The target was an Imm-5-like domain-containing protein from Erysipelothrix.

Target sequence: MTDTELLESLLKEAPKHIVVMWAGDCLEHALTLCRYKDVHASASLKATRDWVEGTMATDEARKRALKAHERARELTKTEHVYLLRASGHAAGTTQVKAHGIQCADYALKAVQVGKRSKRSIERKWQLDTLSNYLDKKTS

Starting nanobody, numbered sequentially along the chain: QLQLVESGGGLVQAGGSLRLSCTASGSFFLMGWFRQGPGKEREFVASIFLKHGTTYYVDSVKGRFTISRDNAKNTLYLQMNSLKSEDTAVYYCAALGGNPDDDSLHWGKGTRVTVSS

Predicted complex (target, then binder):
Amino acid sequence: MTDTELLESLLKEAPKHIVVMWAGDCLEHALTLCRYKDVHASASLKATRDWVEGTMATDEARKRALKAHERARELTKTEHVYLLRASGHAAGTTQVKAHGIQCADYALKAVQVGKRSKRSIERKWQLDTLSNYLDKKTS
Amino acid sequence: QLQLVESGGGLVQAGGSLRLSCTASGSFFLMGWFRQGPGKEREFVASIFLKHGTTYYVDSVKGRFTISRDNAKNTLYLQMNSLKSEDTAVYYCAALGGNPDDDSLHWGKGTRVTVSS
């Protein structure tokens, strides 16, 4: 069993809204570390926040996910392709919770290929961030 | 280097209780329990984040099982109450190392729990 399989197990048991917010955090952290801005990444991140707040419908978040994946197909730098794939999967969590692990994996790949952080450090950051949501849930 | 040794498995009647232990060597970020029943895939049971003690459980064991840790003994526990026949499995202790360079999930060899009716 890998650390990815462990994270999947934790996400399976988490409420969907926690996974959506957490996926947005993974995306935002990677975008910050990579110092990358793209209108479709920003729109996907905003979709995670607005959907949880109840101000964006799932269908609109899905459209933003599709545009982020379309943008990824236009890009040539691998680091940026991974960030837009992470963006699409982040917004996609509003429809299907299983996109959360895909978002986290692409965010991790982006920071790794861009030499922004080590894989183990970023994965532990992602796990620690998830645990903070779980801790707040109990309070 | 990192070693996990489970103990406390055995035969118990339905409705009974059992406490599993996992003695560990080394520093960990996260520890947990998984189980594999006869002819089934391995499944998550419970986890604990060692920094702040947050616990997490699979729905089927919530309210019946309690994960805990004794830092002084570097030991992870799983208290299993109100046991059911479907809890019959080999239970594995698992841990993610605390060292920033350690990205491996480490496993014990397992301890067998059999719940009879």

All structures and effects on binding came from a computational assessment of the predicted interface, and none was measured.

Trial 1 changed the nanobody's H to S at position 52, Y to F at position 56 and G to D at position 97, and predicted affinity decreased. Y56 had lain against target L10, E13 and L134 and hydrogen-bonded to the backbone of E13 and A14. Phenylalanine lacks the hydroxyl for those bonds, a plausible cost, but the variant could not be placed reliably and any of the substitutions might have been responsible.

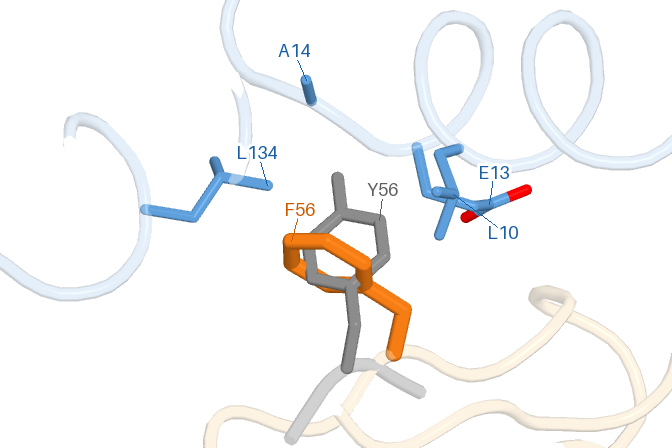
Y to F at position 56 near target L10, E13, A14 and L134, with the old side chain gray, the new one orange and target residues blue. Throughout, dashed lines are the polar contacts of just the one model drawn; the discussion ignores those that don't recur across predictions.

In trial 2, L to I at position 96 and G to F at position 98 gave a variant that ranked lower than the parent, the best design so far. L96 had rested on target K124, which G98 only grazed. Branching or bulk may have disturbed this loop, though the new geometry was uncertain.

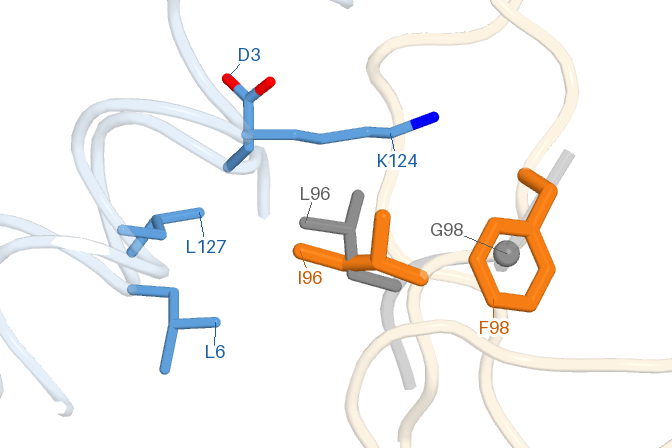
L to I at position 96 and G to F at position 98, with target D3, L6, K124 and L127.

Trial 3, L to N at position 30, was predicted to destabilize the complex. The leucine had made a hydrophobic contact with target L6. No dependable arrangement emerged for the asparagine, but a polar amide was presumably a poor partner for that surface.

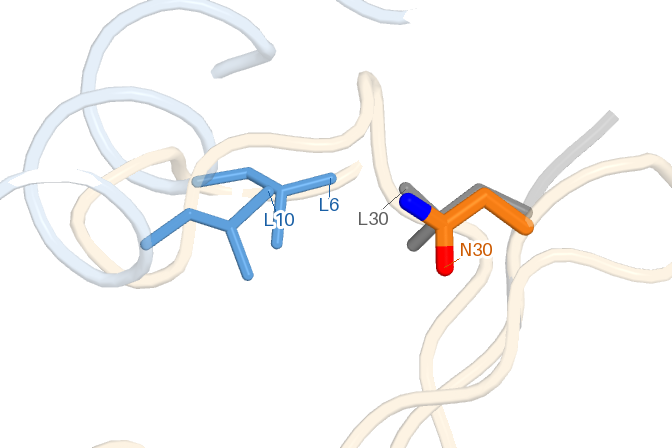
L to N at position 30, overlaid on the parent's pose beside target L6 and L10.

Trial 4 paired H to N at position 52 with T to V at position 54, and predicted affinity increased. Where H52 had only brushed target D128 and N132, N52 hydrogen-bonded to the backbone and side chain of target S131 and met D135. V54 kept the threonine's contact with target D135 and added L134, as suits a methyl replacing a hydroxyl. Binder L30 also reached target L127. Both substitutions were carried forward, their separate contributions unknown.

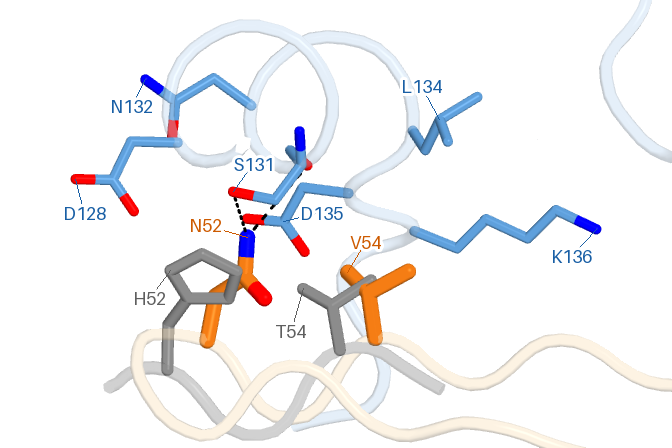
H to N at position 52 and T to V at position 54, with target D128, S131, N132, L134 and D135.

With D to H at position 103, trial 5 came out behind in the prediction. The aspartate had formed a salt bridge with target R119 and touched S120. The histidine could not be located with confidence; lost charge and a bulkier ring were both possible causes.

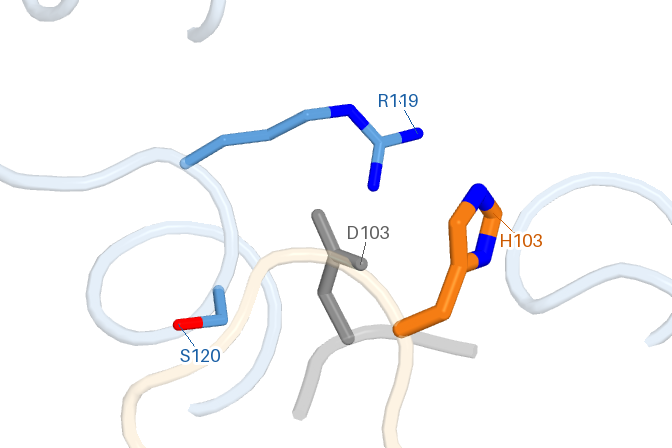
D to H at position 103 beside target R119 and S120.

Trial 6 combined V to T at position 54 with D to T at position 103 and ranked far lower. It returned a hydroxyl to the position facing target L134 and removed the charge paired with target R119. Without a trustworthy model of the complex, neither change could be singled out.

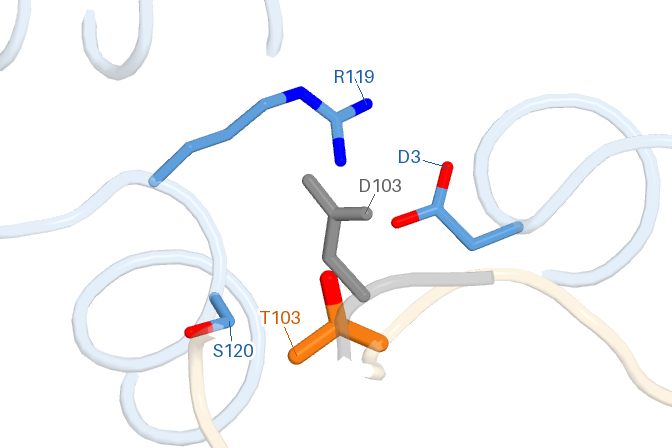
D to T at position 103, superimposed on the parent's pose near target D3, R119 and S120.

Trial 7 made a single substitution, F to V at position 49, and predicted affinity fell sharply. The ring had spanned target L10, L127 and S131, linking helical segments distant in sequence. Valine was probably too short to bridge them, although its placement was unresolved.

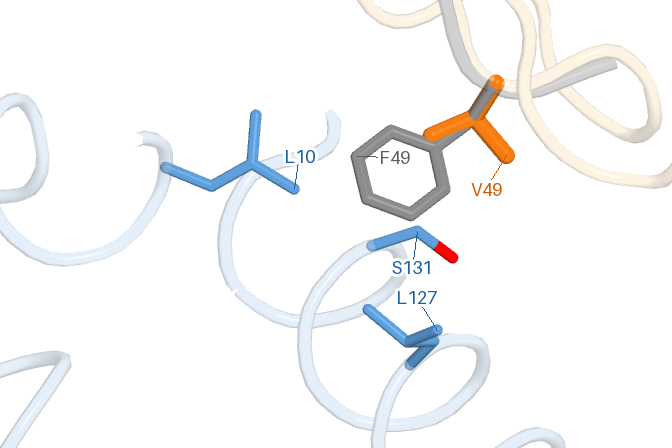
F to V at position 49, laid over the parent's pose with target L10, L127 and S131.

Trial 8 introduced L to Y at position 30, S to F at position 47 and V to H at position 54, and the result was expected to be a weaker binder. On the target, L30 had contacted L6 and L127, S47 had skimmed L10, and V54 had met L134 and D135. Three new rings may have crowded these sites, but the prediction was too uncertain to show it.

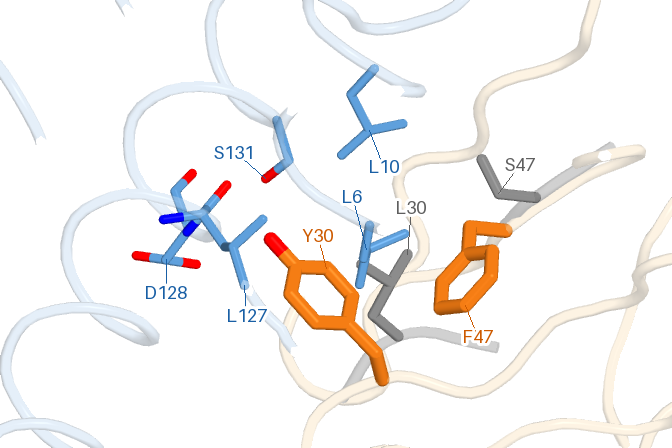
L to Y at position 30 and S to F at position 47, with target L6, L10, L127, D128 and S131.

In trial 9, L to I at position 30 and D to S at position 103 were together predicted to stabilize the complex. Isoleucine preserved the contacts with target L6 and L127. Serine gave up target R119 and S120, and its backbone instead hydrogen-bonded to that of target D3. The salt bridge was thus dispensable here, and a small neutral residue may have eased the approach to acidic D3. This variant became the parent.

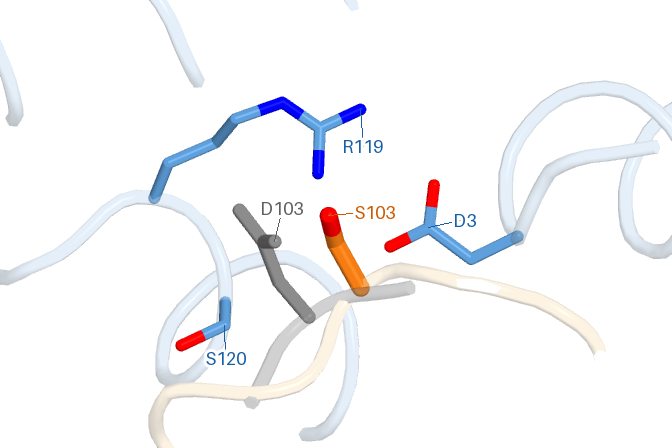
D to S at position 103 among target D3, R119 and S120.

Trial 10 brought G to A at position 97, D to Y at position 101 and S to E at position 104, and it ranked higher. A97 retained the backbone hydrogen bond to target K124. Y101 leaned against target K118 in place of a salt bridge, a reasonable exchange since a ring can lie along lysine's methylenes. E104 made marginal contact with target M1, where serine had had no steady partner. These contacts did not clearly explain the gain, and all three substitutions were kept.

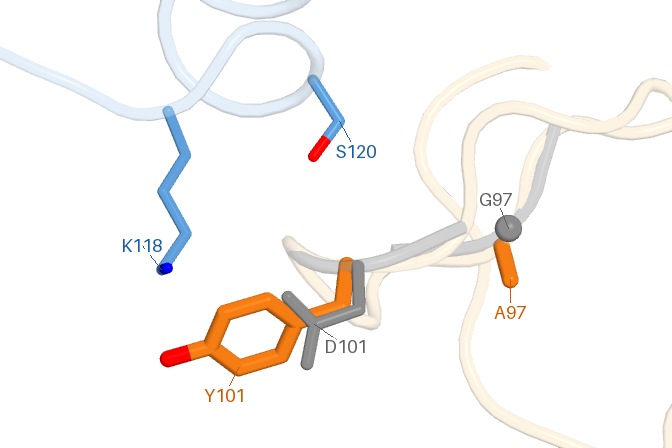
D to Y at position 101 and G to A at position 97, with target K118 and S120.

Trial 11 changed F to Y at position 29, V to L at position 54 and Y to W at position 56. Predicted affinity decreased. L54 added a contact with target S131, but Y29 lost target D128, and W56 lost target L10 and the hydrogen bonds to the E13 and A14 backbone. Further away, binder F49 parted from target L127, and binder A97 and N99 no longer bonded to target K124. The larger side chains seemed to have shifted the nanobody's seating.

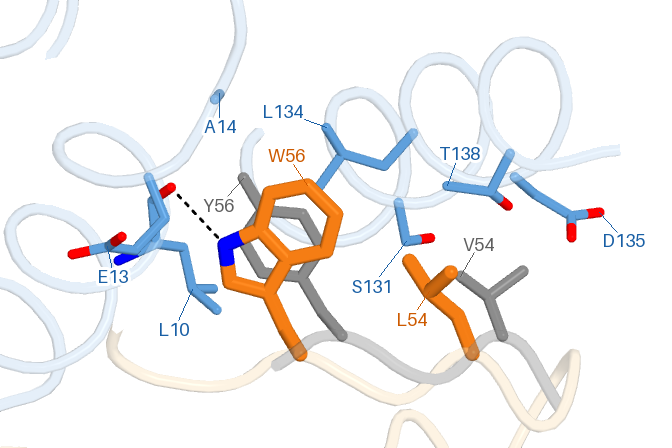
Y to W at position 56 and V to L at position 54, with target L10, E13, A14, S131, L134 and D135.

Trial 12, K to R at position 51, came out ahead in the prediction. Arginine maintained the lysine's salt bridge to target D128, also nestled against that residue, and added a hydrogen bond to target N132. Its broad guanidinium group probably served both neighbours, a helical turn apart. Binder Y101 also gained contact with target I121, and R51 joined the parent.

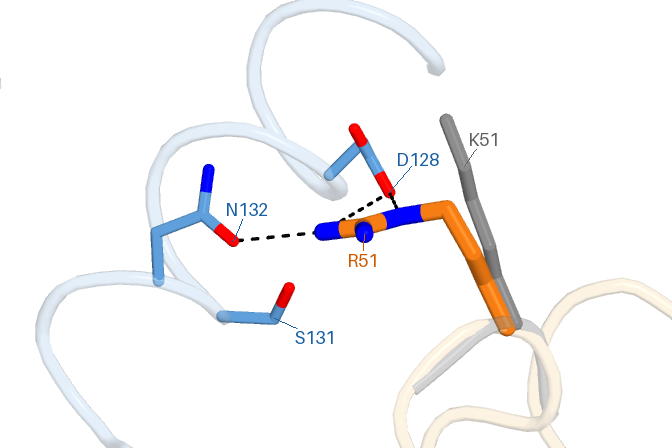
K to R at position 51 facing target D128, S131 and N132.

With A to W at position 97, Y to F at position 101 and S to H at position 103, the trial 13 variant was expected to be a much weaker binder. A97 and S103 had bonded through their backbones to target K124 and D3 respectively, while Y101 had covered target K118 and I121. Large rings at 97 and 103 may have obstructed those close approaches, though no convincing binding mode was found.

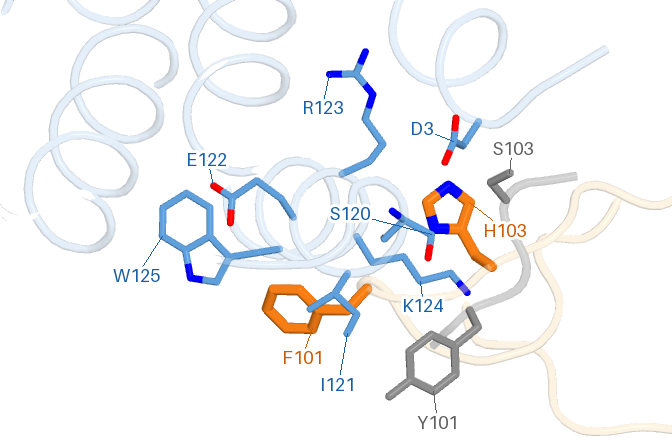
S to H at position 103 and Y to F at position 101, overlaid on the parent's pose near target D3, S120, I121 and K124.

In trial 14, S to T at position 103 lowered predicted affinity. The backbone bond to target D3 survived, while binder Y101 gained a hydrogen bond to target K118 and lost target I121. The extra methyl may have nudged the loop away from a useful hydrophobic contact.

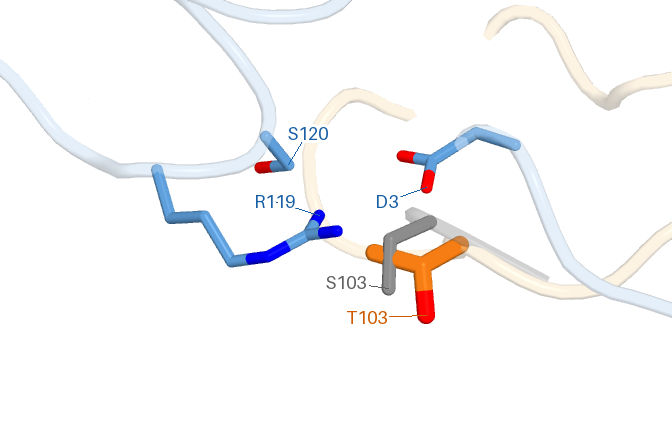
S to T at position 103 with target D3, R119 and S120.

Trial 15, L to Y at position 96, was predicted to destabilize the complex severely. The leucine had sat against target D3 and K124, both partners of the binder loop's backbone. The tyrosine's position was poorly defined, but its long, rigid side chain probably did not fit there.

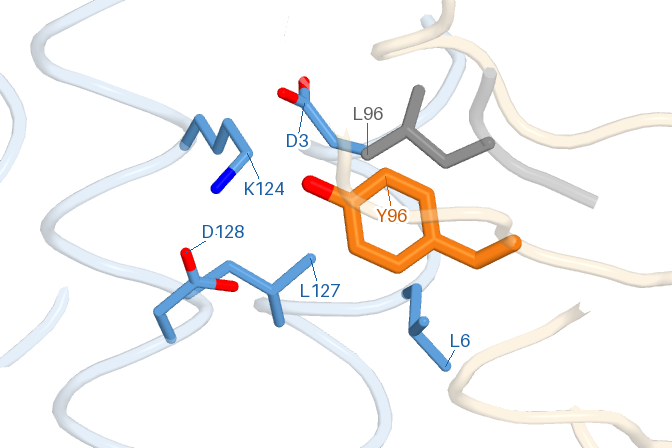
L to Y at position 96 near target D3, L6, K124, L127 and D128.

The best design was that of trial 12, carrying I30, R51, N52, V54, A97, Y101, S103 and E104. It ranked far higher than the starting nanobody, and its interface was predicted with moderate confidence.

Final sequence: QLQLVESGGGLVQAGGSLRLSCTASGSFFIMGWFRQGPGKEREFVASIFLRNGVTYYVDSVKGRFTISRDNAKNTLYLQMNSLKSEDTAVYYCAALAGNPYDSELHWGKGTRVTVSS

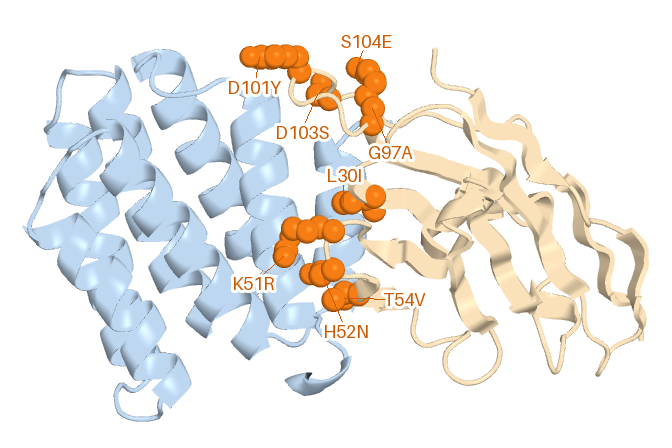
The whole final complex, with the target pale blue, the binder pale orange and side chains that differ from the start as orange spheres.

Overall, the predictions favored hydrophobic cover for target L6, L10, L127 and L134: leucine or isoleucine at binder position 30, phenylalanine at 49, valine at 54 and tyrosine at 56, whose hydroxyl could also reach the target backbone. Beside this patch, they preferred arginine at 51 for target D128 and N132, and asparagine at 52, introduced together with V54, for target S131. Binder F34, F44, L105 and W107 covered the target's N-terminal segment but were never varied.

In the long binder loop, whose backbone held target D3, S120 and K124, the favored combination was leucine at 96, a small residue at 97, tyrosine at 101 and serine at 103, even at the price of two salt bridges. The clearest things to avoid, each tested alone, were a polar amide at 30, a short side chain at 49, tyrosine at 96, and histidine or threonine at 103. Replacing Y56 or enlarging several contact residues at once was also disfavored, though only combined substitutions supported that.